# Fitting a nanobody to an AraC family regulator

A tryptophan, the largest of the side chains, sits on a strand in this site, among other strands, loops and a helical stretch. The target is an AraC family transcriptional regulator from Cyanophyceae, possibly a single domain of it.

Target sequence: MTDQPSLFLKKEWQDITVEYGLLESVGDFEFAMPKHAISVAFIPHDRVTWSVDGRKQTTALPAGSAFLYSDREFVWHHREKASEYVTLYLDPDYLKQTAVENNLPSETRLTHRVIFPDPTITQVTH

Starting nanobody: EVQLVESGGGLVQAGGSLRLSCVASGITIERLVLAWYRQPPGNERDWVATIVLQLTLYADSVKGRFTVSRDNAKNTLYLQMNSLEPEDTATYYCWDILGDIWGQGTLVTVSS

Here is the predicted structure of the unmutated complex.
Amino acid sequence: MTDQPSLFLKKEWQDITVEYGLLESVGDFEFAMPKHAISVAFIPHDRVTWSVDGRKQTTALPAGSAFLYSDREFVWHHREKASEYVTLYLDPDYLKQTAVENNLPSETRLTHRVIFPDPTITQVTH
Amino acid sequence: EVQLVESGGGLVQAGGSLRLSCVASGITIERLVLAWYRQPPGNERDWVATIVLQLTLYADSVKGRFTVSRDNAKNTLYLQMNSLEPEDTATYYCWDILGDIWGQGTLVTVSS
Repeated sequence: MTDQPSLFLKKEWQDITVEYGLLESVGDFEFAMPKHAISVAFIPHDRVTWSVDGRKQTTALPAGSAFLYSDREFVWHHREKASEYVTLYLDPDYLKQTAVENNLPSETRLTHRVIFPDPTITQVTH
Repeated sequence: EVQLVESGGGLVQAGGSLRLSCVASGITIERLVLAWYRQPPGNERDWVATIVLQLTLYADSVKGRFTVSRDNAKNTLYLQMNSLEPEDTATYYCWDILGDIWGQGTLVTVSS
């Protein structure tokens, strides 16, 4: 099922695109991100299920949690509520600059994962 | 090394105001995805606000009372808190979401 957002804002900067919107549909969704991305979700969910490398994971999603996406990685996602979100699409130049600023290899890539707002739950991948 | 350092917490009467600061070093905040979270005593961290470039978003419980802003020249994120209530008592943290880096927190106590 392809998801169709109600977009409130889409703005482009030189190496970053920001999208703010609302995904009102619930159920199962499949998509591939065209770029590396970070999405921040603002509606809390008691239960969200997603697929990482073909394996399903289910967890509560507190408000402000983030999803990281690798470019062109196929993602399956299940939600039981609407999702108000911000997605930051990252050009390769932005990732290179950010990696260098954090003393990481310039070819560092994002991996598909969820980052929770509790440092004891989530390990950071850069 | 990237660090975030919060400051500006303290004791304030209900109805009062405080401005919290989060100073970044080792990274430029202008292009970051940054958030404020708070941890009330004995509770889990709650989302307060997120800033992405020029876009700001707030939890329902703080809308209209709290404002996030950024001073790129000072590499500092601010949280202006007005009309404070005792329920706002918490340790406030800034969070660099992409880097998963937290500050050490600053305590805000709002008395009746």

All structures and outcomes here are computed, with no experiment to confirm them. Numbering is sequential along each chain and follows no antibody scheme. Each trial is made from, and compared with, the current lead, initially the starting nanobody.

## Trial 1

What does L57G, in the binder's CDR2 loop, do?

Result: Predicted affinity is about unchanged. Glycine removes the side chain, but neither design can be placed reliably on the target, so contacts offer no explanation. The starting nanobody stays.

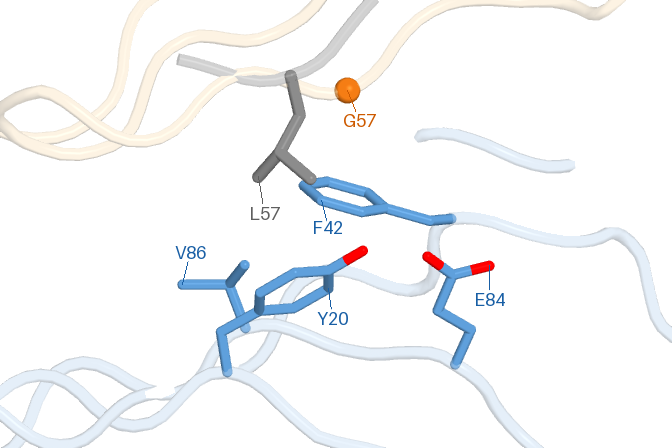
L57G near target Tyr20, Phe42 and Val86, with the old residue gray, the new one orange and the target's residues blue. Only one of the repeated predictions is pictured each time, with dashes for its possible hydrogen bonds; only those that persist from model to model count as bonds in the text.

## Trial 2

What follows from L53P, also in CDR2?

Result: Predicted affinity is far higher, and this becomes the current lead. The binder now has a defined position, with its Pro53 against target Trp13. Proline restricts the backbone and stacks well on aromatic rings, so it may both steady the loop and fit the tryptophan.

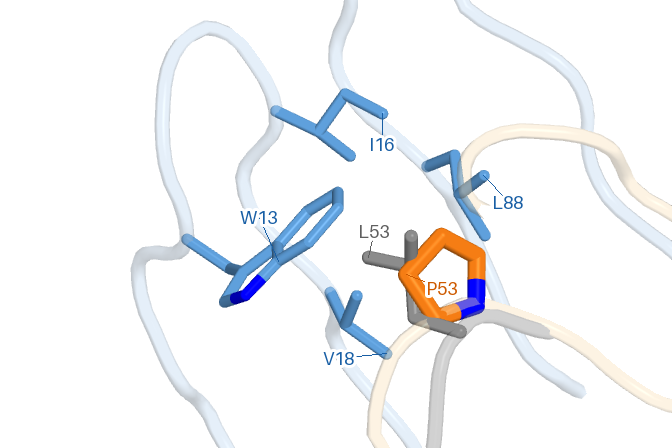
L53P beside target Trp13, Ile16, Val18 and Leu88.

## Trial 3

How does I27R + P53W, in CDR1 and CDR2, compare?

Result: Predicted affinity is far lower, and neither replacement is kept. Binder Ile27 only grazes target Glu101 and Asn102, whereas Arg27 forms a salt bridge to Glu101 and hydrogen bonds to target Tyr94 and Thr98. Binder Trp53 reaches target Ile16 and Val18 as well as Trp13, while binder Glu30 leaves Trp13. The richer contacts do not explain the drop; losing proline's rigidity is one possibility.

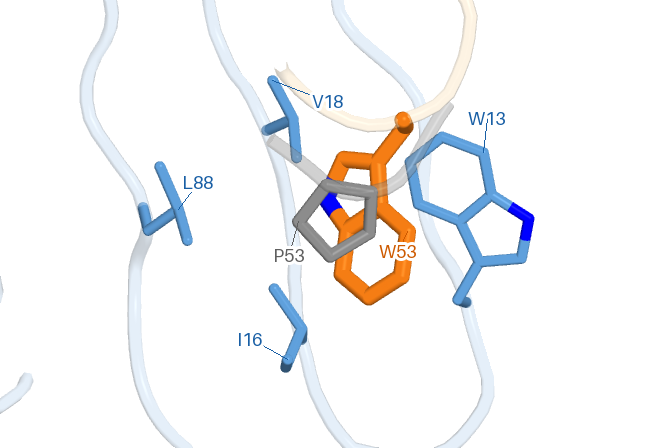
P53W beside target Trp13, Ile16, Val18 and Leu88.

## Trial 4

What happens with R31H + L57V, in CDR1 and CDR2?

Result: Predicted affinity holds about level, so the current lead stays. Binder His31 keeps arginine's contacts with target Tyr94 but exchanges a salt bridge to target Asp15 for a hydrogen bond to target Gln97. The smaller binder Val57 retains target Tyr20 and Phe42 and loses Val86. Gains and losses may cancel.

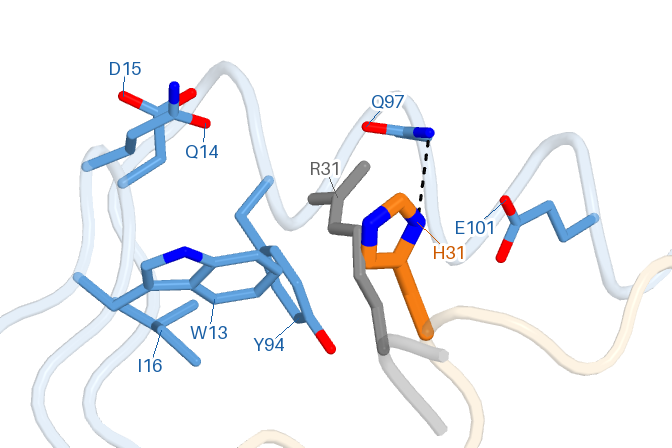
R31H among target Trp13, Asp15, Tyr94 and Gln97.

## Trial 5

What does L98P do in CDR3?

Result: There is little change in predicted affinity, and leucine stays. Binder Leu98 rests on target Leu68, but the variant docks differently, with Pro98 on target Tyr20 and Phe42. The tie therefore says little about proline in the original arrangement.

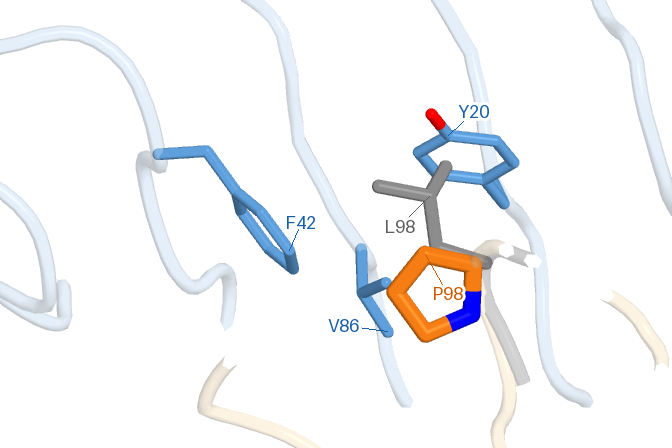
L98P near target Tyr20, Phe42 and Val86, with the old binder superimposed on the new pose.

## Trial 6

How does the design respond to I97D, next door in CDR3?

Result: Predicted affinity is far lower, and aspartate is dropped. Binder Ile97 lightly brushes target Ile38, Val40, Gly64, Ala66 and Ile115; with Asp97, no reliable placement emerges. Burying a charge against this nonpolar patch is probably costly.

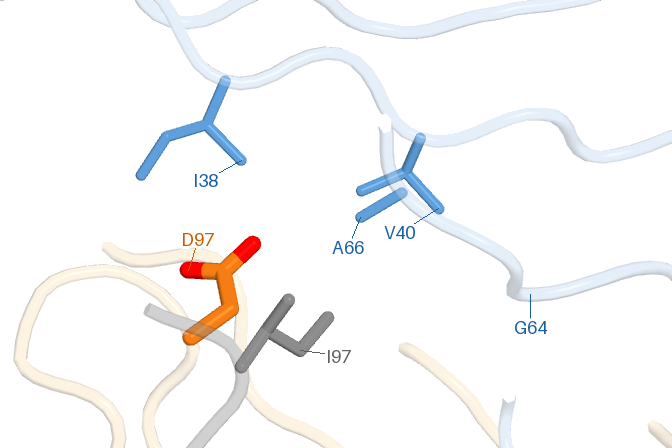
I97D near target Ile38, Val40, Gly64 and Ala66.

## Trial 7

What does I97W do at the same position?

Result: Again predicted affinity is far lower, so isoleucine stays. Binder Trp97 presses against target Ile38, Leu68 and Leu110, but binder Glu30 and Pro53 lose target Trp13, and binder Trp95 loses target Phe116. The bulky ring seems to wedge the surfaces apart.

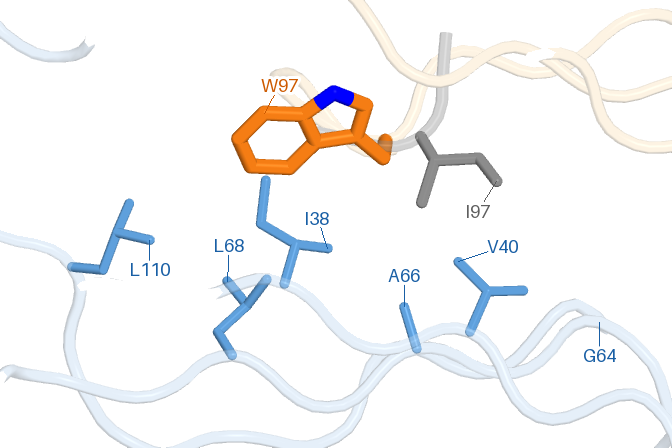
I97W among target Ile38, Val40, Leu68 and Leu110.

## Trial 8

What is the effect of L57I in CDR2?

Result: Predicted affinity is higher, and Ile57 joins the current lead. Like leucine, it lies against target Tyr20 and Phe42, though it gives up Val86. Binder Thr50 now meets target Val40, and binder Arg31 hydrogen bonds to target Gln14. Branching nearer the backbone may seat the loop better.

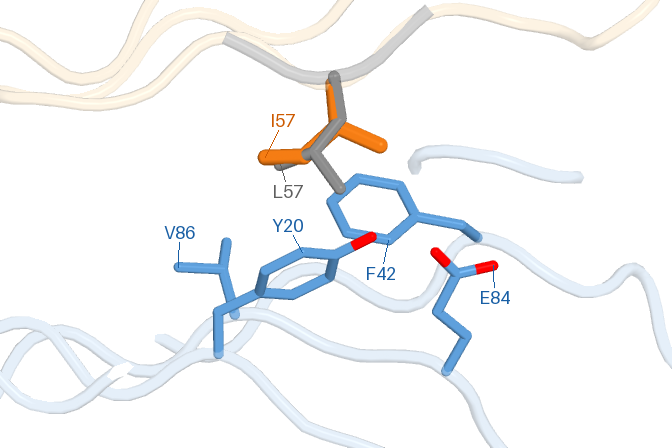
L57I beside target Tyr20, Phe42, Glu84 and Val86.

## Trial 9

How does I57P + W95L, in CDR2 and CDR3, fare?

Result: The pair gives far lower predicted affinity and is discarded. Binder Trp95 covers target Ile115, Phe116 and Pro117, whereas Leu95 finds no lasting contact. Binder Pro57 keeps target Phe42 but trades Tyr20 for Val86. Losing the broad tryptophan ring is a plausible cause, although proline could share the blame.

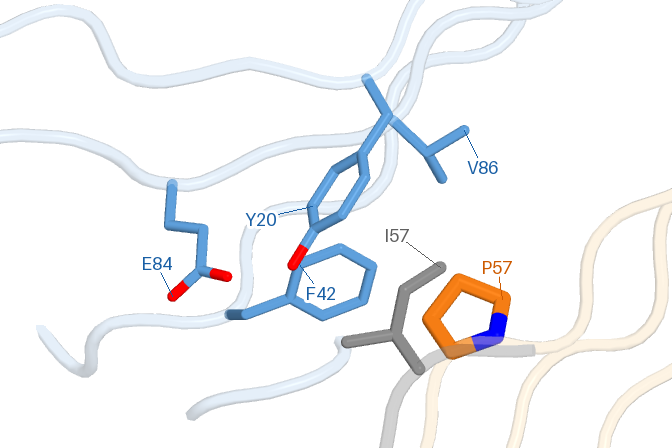
I57P beside target Tyr20, Phe42, Glu84 and Val86.

## Trial 10

What comes of R31L + V52K, in CDR1 and CDR2?

Result: Predicted affinity is far lower, and the current lead stands. The variant has no dependable docking position. Leucine cannot reproduce binder Arg31's polar bonds to target Gln14 and Asp15, and lysine brings a charge to where binder Val52 meets the nonpolar target Val86 and Leu88. Either could be responsible.

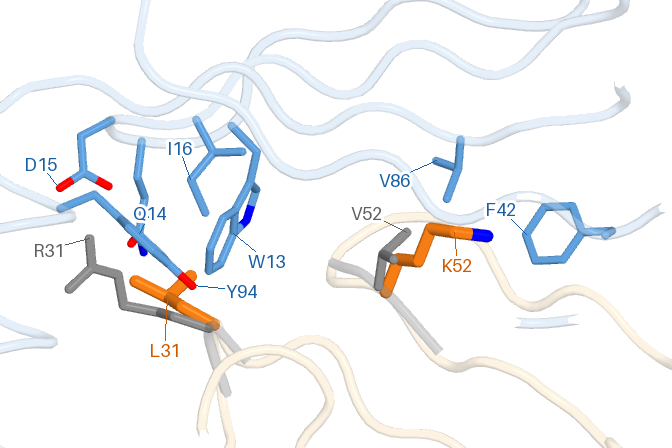
R31L + V52K superimposed on the earlier pose, near target Trp13, Asp15, Val86 and Tyr94.

## Trial 11

What does I27V + L98F, in CDR1 and CDR3, do?

Result: Predicted affinity is essentially the same, and the pair is not kept. Binder Phe98 shifts from leucine's partners, target Ile38 and Leu68, to target Thr98 and Leu110. Binder Val27 settles against target Asn102. Meanwhile binder Glu30 and Arg31 lose target Trp13, perhaps offsetting any benefit.

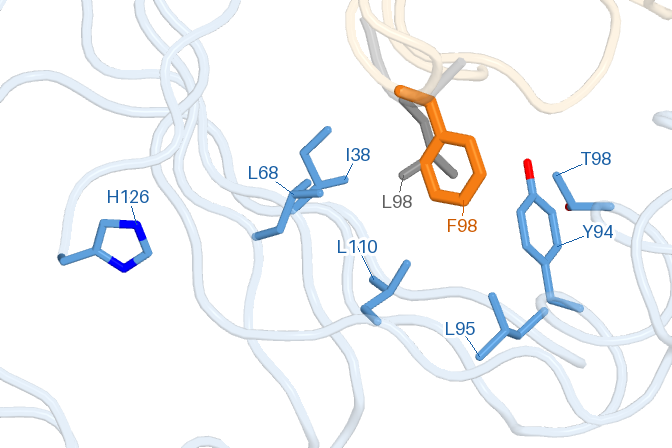
L98F among target Ile38, Leu68, Thr98 and Leu110.

## Trial 12

How does L32A + L98F, in the same loops, compare?

Result: Predicted affinity is higher, and both replacements enter the current lead. Binder residue 32 only skims target Tyr94, before and after, while binder Phe98 lies against target Leu90, Thr98 and Leu110. Binder Arg31 exchanges target Gln14 and Asp15 for hydrogen bonds to target Thr98 and the Tyr94 backbone, and binder Thr28 bonds to target Glu101. Alanine may let CDR1 settle against the helix, but this trial cannot divide the credit.

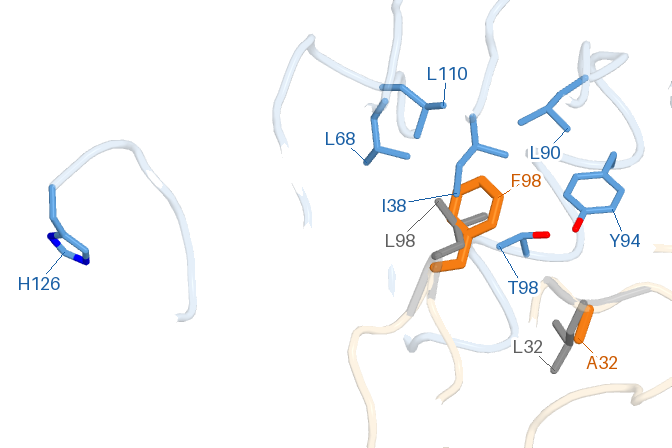
L32A + L98F near target Leu90, Tyr94, Thr98 and Leu110.

## Trial 13

What happens with R31L + F98L, in CDR1 and CDR3?

Result: Far lower predicted affinity leaves the current lead in place. Binder Leu31 keeps target Trp13 and a backbone hydrogen bond to target Tyr94, but lacks arginine's polar links to target Gln97, Thr98 and Glu101. Binder Leu98 touches target Ile38 and Thr98, losing Leu90 and Leu110. Both losses may contribute.

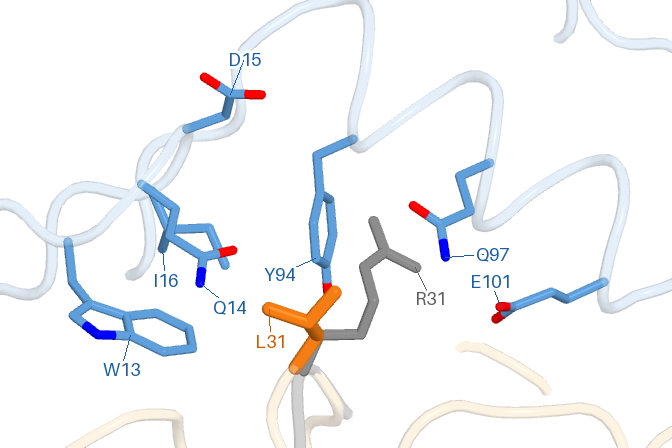
R31L among target Trp13, Tyr94, Gln97 and Glu101.

## Trial 14

What is the effect of D100V in CDR3?

Result: Predicted affinity is lower, so aspartate stays. Binder Asp100 lies against target Ile115, whereas Val100 meets target Thr122. Across the interface, binder Arg31 returns to target Gln14 and Asp15, giving up bonds to target Thr98 and Glu101. The cost may come from this wider shift.

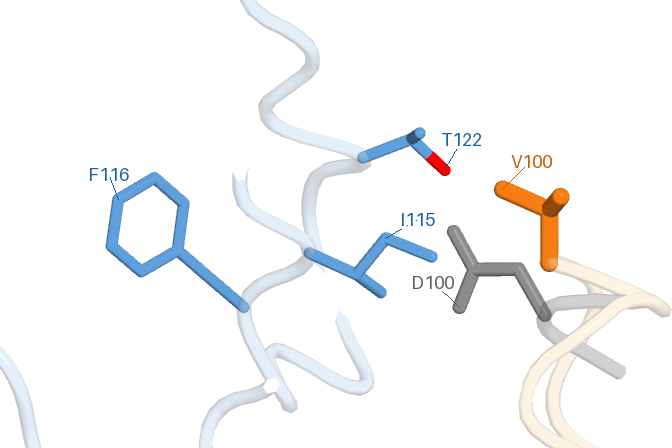
D100V near target Ile115, Phe116 and Thr122.

## Trial 15

What does R31L do alone?

Result: Predicted affinity comes out lower, and arginine is retained. Binder Leu31 still rests on target Trp13 and Tyr94 but loses the polar bonds to target Gln97, Thr98 and Glu101, which probably explains the decline. The drop is smaller than in trial 13, suggesting that binder Phe98 outperforms Leu98, at least in this background.

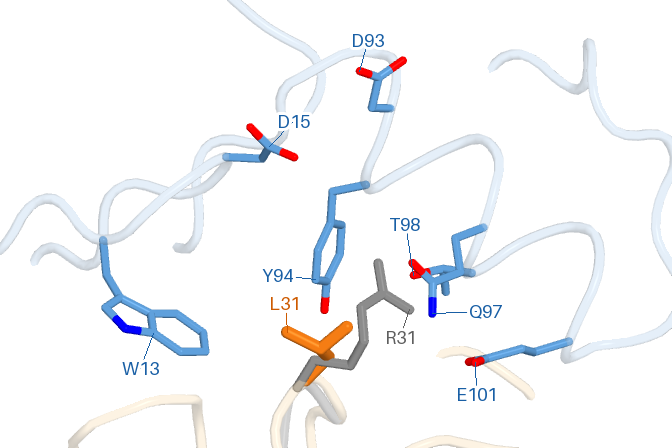
R31L among target Trp13, Tyr94, Gln97, Thr98 and Glu101.

## Trial 16

How does V52I + L55F, both in CDR2, fare?

Result: Predicted affinity is far lower, and neither is adopted. Binder Ile52 keeps target Leu88 but trades Val86 for Val18. Binder Phe55 keeps target Tyr20 and adds Leu9. Binder Glu30 and Arg31 lose target Trp13, and binder Gln54 no longer rests on target Lys11. Extra bulk at either position may crowd the strands.

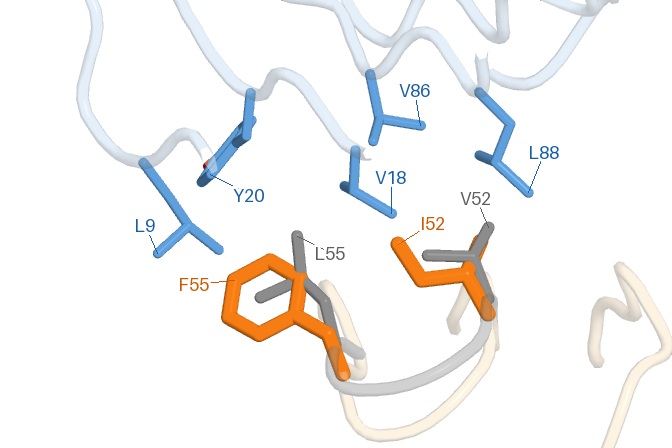
V52I + L55F near target Leu9, Val18, Tyr20, Val86 and Leu88.

## Trial 17

What follows from V33K + D96E, in CDR1 and CDR3?

Result: With far lower predicted affinity, the pair is set aside. Binder Val33 sits on target Ile38 and binder Asp96 just reaches target Asn102, but the variant cannot be placed with confidence. Lysine's charge against a nonpolar surface is a likely cause, though it is not tested separately.

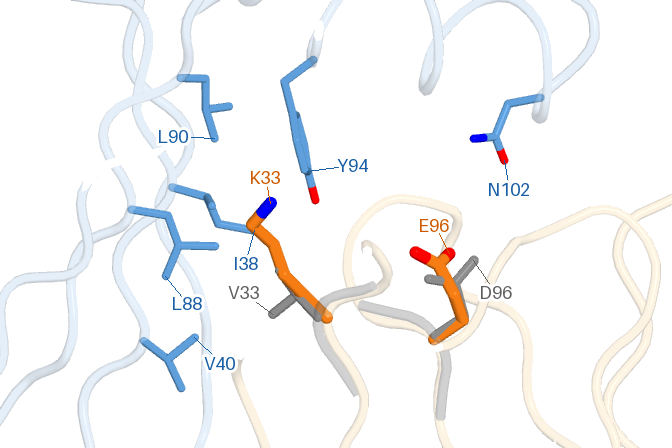
V33K + D96E superimposed on the earlier pose, near target Ile38, Val40, Leu88 and Asn102.

## What this target wants from a binder

The best design comes from trial 12. It carries L32A + L53P + L57I + L98F, and its predicted affinity is far higher than the starting nanobody's.

Final sequence: EVQLVESGGGLVQAGGSLRLSCVASGITIERAVLAWYRQPPGNERDWVATIVPQLTIYADSVKGRFTVSRDNAKNTLYLQMNSLEPEDTATYYCWDIFGDIWGQGTLVTVSS

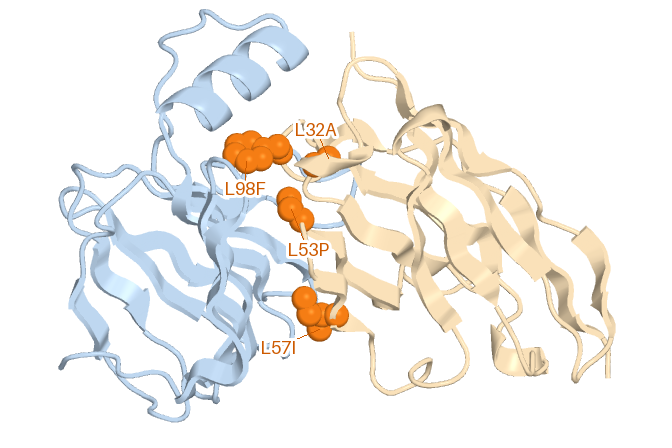
The whole final complex, with the target pale blue, the binder pale orange and side chains that differ from the start as orange spheres.

Against the target's strands, the predictions favor compact nonpolar side chains: binder Pro53 on target Trp13 and Ile16, binder Ile57 on target Tyr20 and Phe42, binder Val52 on target Val86 and Leu88, and binder Val33 and Ile97 by target Ile38.

Along the helix they favor polar bonding, with binder Arg31 reaching target Tyr94, Gln97, Thr98 and Glu101. In CDR3 they favor well-placed aromatic rings: binder Trp95 over target Ile115 to Pro117, and binder Phe98, accompanied by Ala32 in CDR1, against target Leu90 and Leu110.

The predictions disfavor aspartate or tryptophan at binder position 97, leucine at 31 and valine at 100. On the weaker evidence of paired replacements, they also disfavor lysine at 33 or 52, extra bulk in CDR2 and loss of Trp95. New contacts alone do not ensure higher predicted affinity, especially when the binder loses contact with target Trp13.